Reshaping a minibinder against a head-tail adaptor protein

The surface covered by this 63-residue minibinder is mostly beta strand, with a short helical stretch and a loop, and it mixes nonpolar side chains with arginines. It belongs to a head-tail adaptor protein from unclassified Muribaculaceae. All structures here were computed, and every verdict on binding is a prediction from a modeled interface, not a measurement.

Target sequence: MKAGNLKPLLRVYRPVHTTDPGTGADRTVWERGRVILAERVRHTSTARVENRELFTDYRAEYRLRIQHRLTDTMRVEDTATGTLYAIVGIFPDPANGMLRISCERVND

Starting binder: SNYSPEDDEFLEIVAIVRRSEVDARLAEEARRLGRPVIRGGVFPDPDDPRLVRATFFYRKRPQ

Co-folded model of the target and the binder:
Amino acid sequence: MKAGNLKPLLRVYRPVHTTDPGTGADRTVWERGRVILAERVRHTSTARVENRELFTDYRAEYRLRIQHRLTDTMRVEDTATGTLYAIVGIFPDPANGMLRISCERVND
Amino acid sequence: SNYSPEDDEFLEIVAIVRRSEVDARLAEEARRLGRPVIRGGVFPDPDDPRLVRATFFYRKRPQ
């Protein structure tokens, strides 16, 4: 790996949509994926909003290689903290082969 | 190649050990696998407060 601070960090969860045979209701089951290289990065708006959100892990941003093809229907777990996030923004940087994602903690 | 998705995927080993033993266990796992192993997160064990759950990562593809 040549991308500086990338380390095995994020576990990807992919949604699998099924129909409950008893009720006919739609449901999502989360397929647990592999851990991928990523880097936790600082967001400009975090510097303005007080570091309280960073201290609570409520919001996070990550940088990763673009070939992983993450989408906003997926979730990621930060394996250093155990925190599960929804992806709320995806910002490609194809010239550098990178992707930046904005994440918010899942409230279940 | 830096561009292969499989080159960037990792498998996980979880070890339940004392905190002081984490680095020794990492070395043991690397030796057993014959490949580099990277230390991940270390979390309190929910069943025994004297122990931790240490996570270790190794590449899915050998190299």

Each variant was built on the best design so far, called the reference, and compared with it. Substitutions always refer to the binder.

The first variant combined F10→V and E12→K, and its predicted binding was weaker than the reference's. In the binder's first strand, F10 had rested against target P8, V35 and L37, while E12 formed salt bridges with target R11 and R32. The variant had no reliable pose. Valine fills less space and lysine puts a positive charge near arginines, so either could have been responsible.

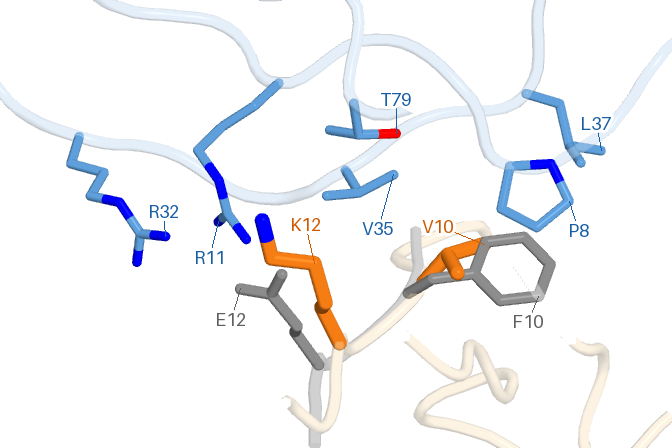
F10→V and E12→K overlaid on the earlier pose near target P8, R11, R32, V35 and L37, with old side chains gray, new ones orange and target residues blue. The close-ups each come from a single predicted structure, whose polar contacts are dashed; the text counts only contacts that most of the models share.

With D8→A and F10→M, the modeled binder seemed to bind less strongly. Loop residue D8 had made a salt bridge to target R65 and hydrogen bonds to Q67 and the L37 backbone. Alanine lacks the carboxylate and methionine lacks the flat ring of F10, and together they left the placement uncertain.

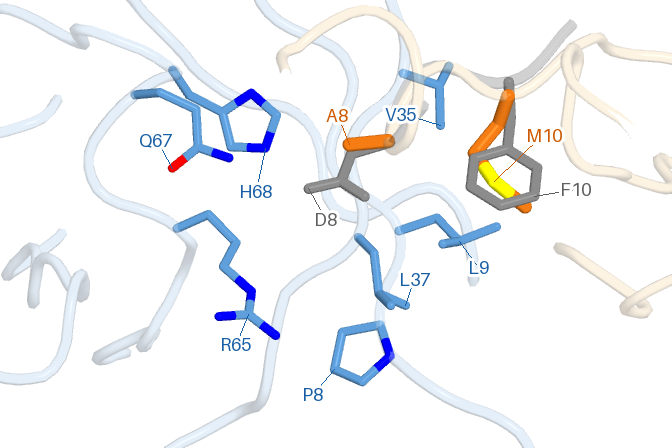
D8→A and F10→M near target P8, V35, L37, R65 and Q67.

The prediction for D8→V, F10→K and F43→Y was a loss. F43, in the second strand, had lain against target A80, T81 and G82. The variant removed an acid and added polarity at both phenylalanine sites, and no dependable pose emerged to separate the effects.

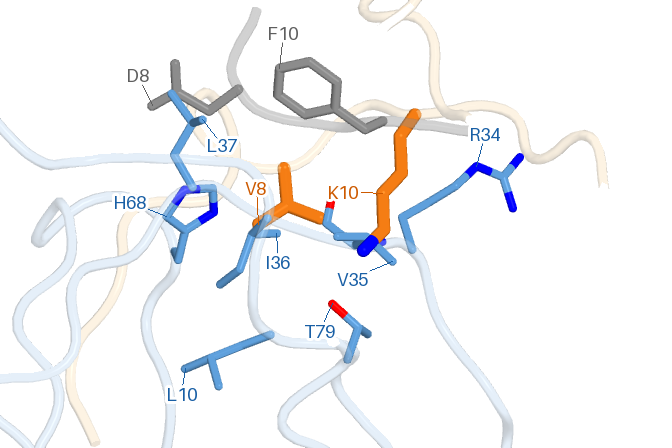
D8→V and F10→K overlaid on the earlier pose near target R34, V35 and L37.

Given L11→E, F43→T and R59→M, the variant was expected to fall short of the reference. Binder L11 had leaned on target R34, while R59, in the third strand, had no lasting contact. No convincing pose remained. Threonine covers much less surface than phenylalanine, although the other substitutions may have contributed.

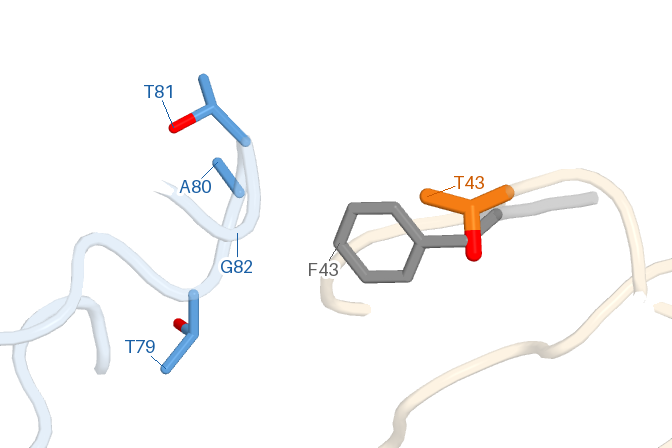
F43→T overlaid on the earlier pose beside target T79, A80, T81 and G82.

N2→D and the reference were equivalent in predicted binding. Neither side chain engaged the target steadily from this N-terminal loop position, so the added charge apparently found no partner.

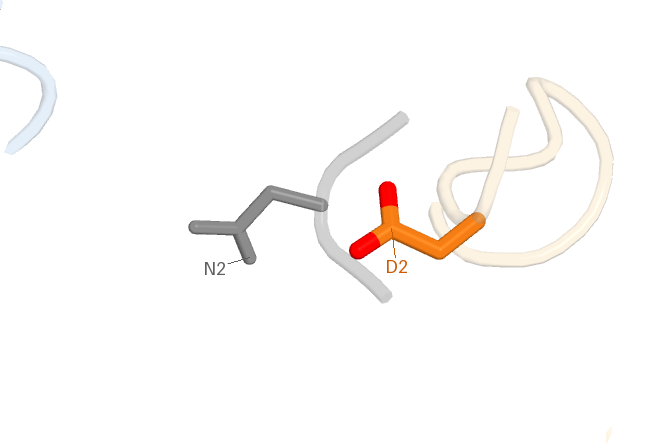
N2→D, with the old binder overlaid on the new pose and no target residue close enough to show.

The F43→H variant appeared to bind less strongly in the model. The fit against target A80, T81 and G82 gave way to an uncertain pose. Histidine keeps a ring but is smaller and more polar, suggesting that this patch prefers a broad nonpolar face.

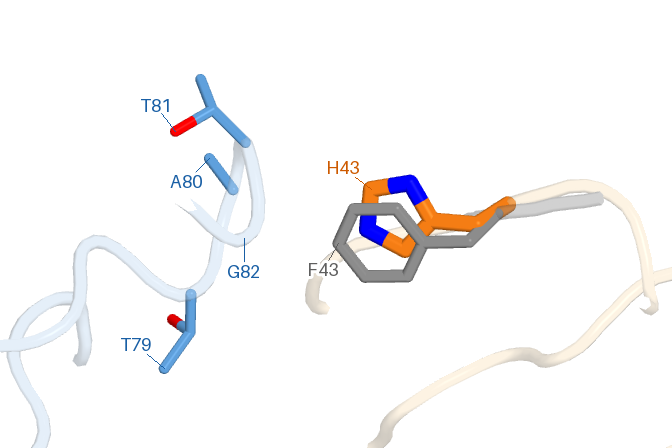
F43→H beside target T79, A80, T81 and G82.

For E12→A, the computed verdict was a loss. Alanine cannot form the salt bridges to target R11 and R32, and the binder had no settled placement. Together with the earlier lysine, this suggested that the negative charge itself mattered.

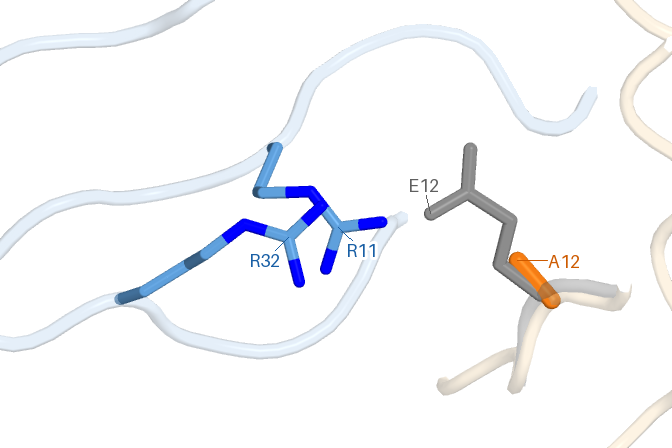
E12→A overlaid on the earlier pose near target R11 and R32.

With S4→N, the variant was expected to equal the reference. This loop position had no persistent target contact with either small polar residue.

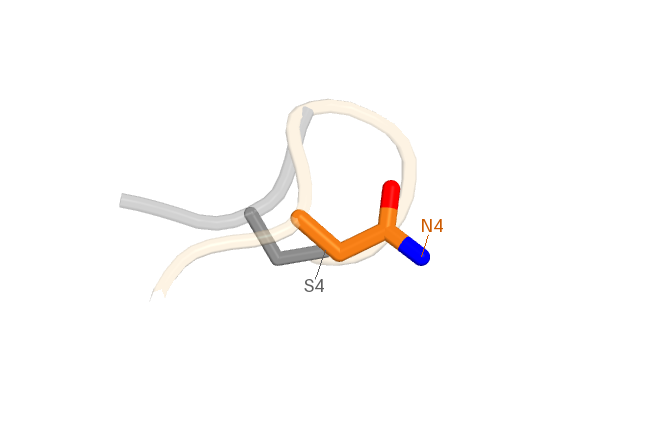
S4→N, with no target residue close enough to show.

I38→V with R39→K gave stronger predicted binding. Both sit in the second strand, where valine kept isoleucine's contact with target P8 and position 39 stayed clear of the target. The shorter side chain may fit the proline better, but the contacts did not explain the gain or assign it to either substitution. This variant became the reference.

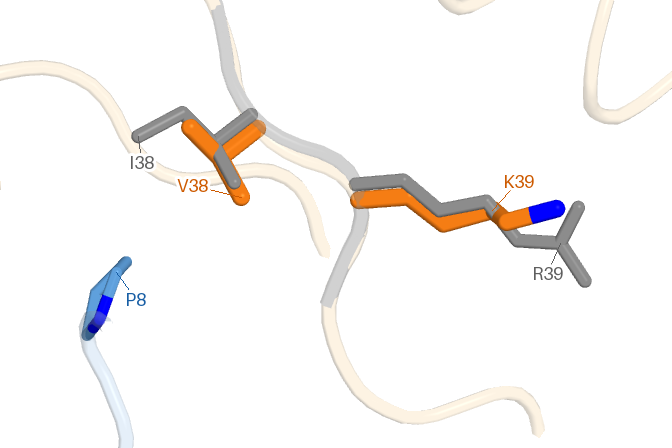
I38→V and R39→K, shown with target P8.

The variant carrying V14→T and R59→W seemed, by prediction, to bind far less strongly. Binder V14, in the first strand, had no regular target contact, and R59 only grazed target L37. Such marginal contacts did not explain why the pose became unreliable.

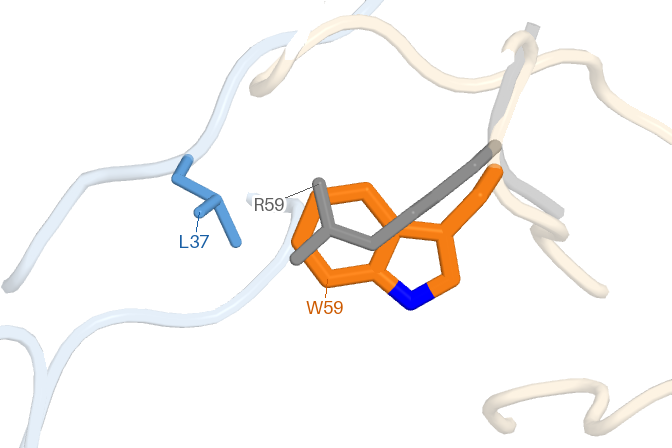
R59→W beside target L37.

The modeled result for E6→D, V38→I and D47→E was a loss. Loop positions 6 and 47 made no steady contacts before or after, and the restored isoleucine still met target P8. This was consistent with a preference for valine at 38, without isolating it.

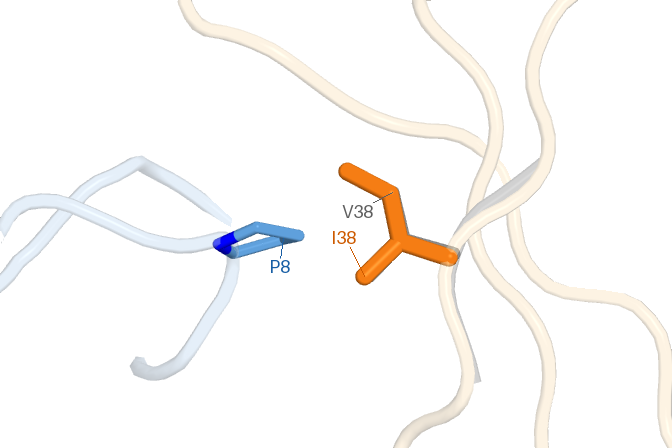
V38→I beside target P8.

Given E6→D, L11→G and V14→T, the variant was expected to surpass the reference. Binder G11 gave up leucine's contact with target R34, and D6 now formed a salt bridge with that arginine, while T14 stayed off the target. Binder P5 gained a backbone hydrogen bond to R34 and contact with target H68, and binder Y3 hydrogen-bonded to H68. In exchange, D8 lost its salt bridge to target R65, and F10 lost its packing and backbone hydrogen bond with target V35.

D6 had made no such bridge in the previous variant, so removing the leucine may have let the loop settle around R34. That remained an inference, and all three substitutions were carried forward.

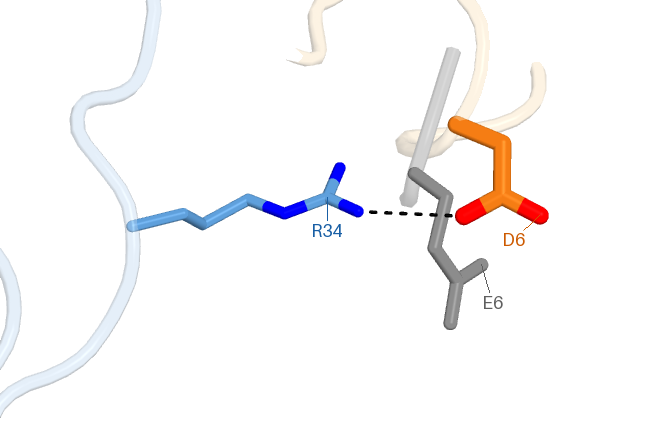
E6→D beside target R34.

R59→W alone, against this new reference, was far stronger in predicted binding. Tryptophan only brushed target L37, as arginine had, while binder Y3 lost its hydrogen bond to target H68 and F43 lost contact with target A80. These contacts did not account for the gain. The same T14 and W59 had fared very poorly alongside E6 and L11, so their effect appeared to depend on the surrounding sequence. This variant became the reference.

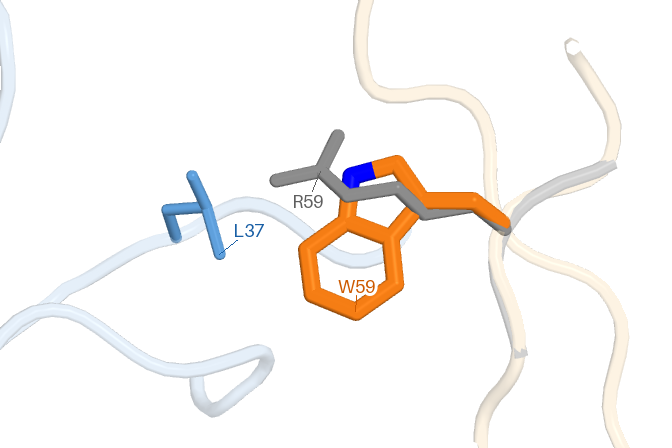
R59→W next to target L37.

In the model, P5→E appeared to bind much less strongly. The proline had nestled against target Q67 and H68 and hydrogen-bonded through its backbone to R34. Glutamate kept none of this, and binder Y3 also came away from target R65 and Q67. Proline's rigidity probably held the loop in shape.

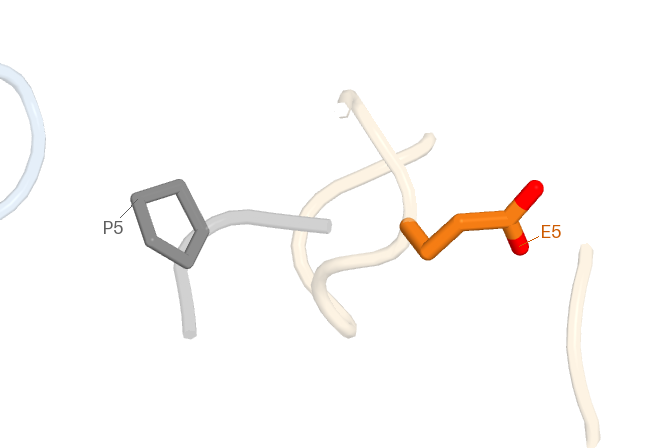
P5→E, with the old binder overlaid on the new pose and no target residue close enough to show.

The prediction for Y3→D was a large loss. Tyrosine had lain against target R65 and Q67, whereas aspartate found no stable contact, even though its charge might suit an arginine. Binder P5 lost its hold on target R34, Q67 and H68, although F43 regained target A80. Y3 and P5 seemed to support each other.

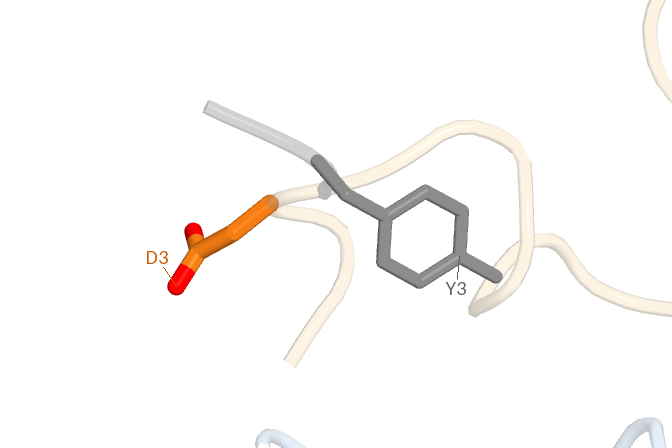
Y3→D, with the old binder overlaid on the new pose and no target residue close enough to show.

With F10→Y, the variant was expected to fall far short of the reference. Phenylalanine had been seated against target P8 and L37, and adding just a hydroxyl left no trustworthy pose. Valine, methionine and lysine had also accompanied losses here, suggesting a site particular about both shape and polarity.

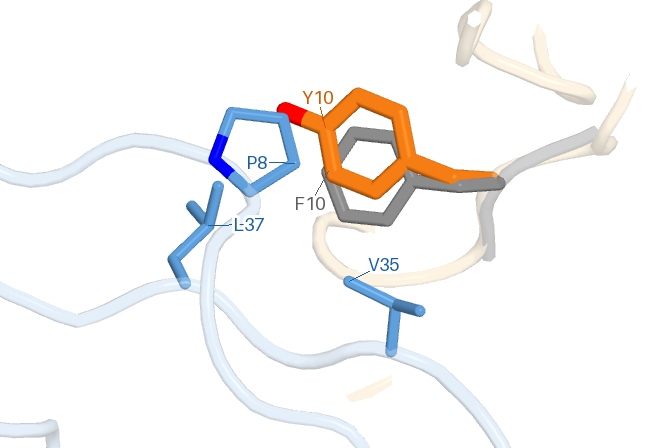
F10→Y near target P8, V35 and L37.

D48→N was about level with the reference in predicted binding. This loop position had no sustained target contact with or without its charge, and the reference was kept.

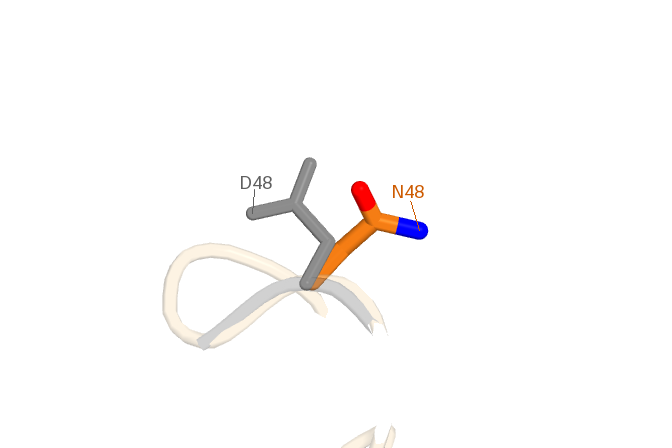
D48→N, with no target residue close enough to show.

The best design overall carried E6→D, L11→G, V14→T, I38→V, R39→K and R59→W. It had a confidently modeled interface and was predicted to bind far better than the start.

Final binder: SNYSPDDDEFGEITAIVRRSEVDARLAEEARRLGRPVVKGGVFPDPDDPRLVRATFFYWKRPQ

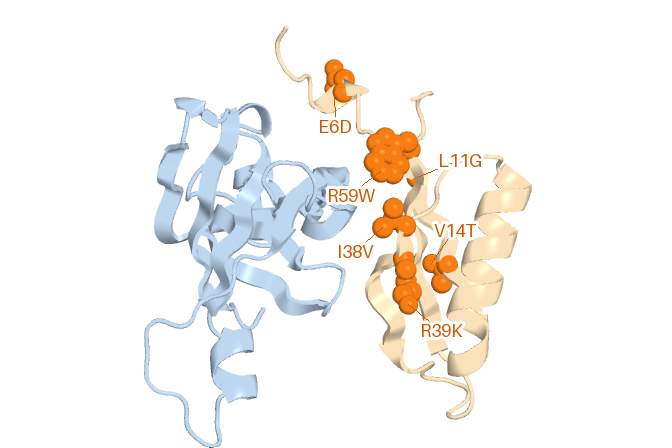
The final complex, with the target pale blue, the binder pale orange and side chains that differ from the start as orange spheres.

For this target, the predictions favor a nonpolar center, with binder F10 against target P8 and L37, V38 against P8, and F57 against P8, V35 and T79. Beside it, binder F43 covers target T81 and G82, and G41 makes a backbone hydrogen bond to T79. They also favor acids that reach arginines, with binder E12 at target R11 and D6 at R34, and a loop whose aromatic Y3 and rigid P5 lie over target R65, Q67 and H68.

The changes to avoid, by these predictions, are smaller or more polar residues at binder positions 10 and 43, loss of the acid at 12, and acids in place of Y3 or P5. Positions 2, 4 and 48 tolerated the modest substitutions tried. Tryptophan at 59 was favored only in the design that already carried D6, G11 and T14.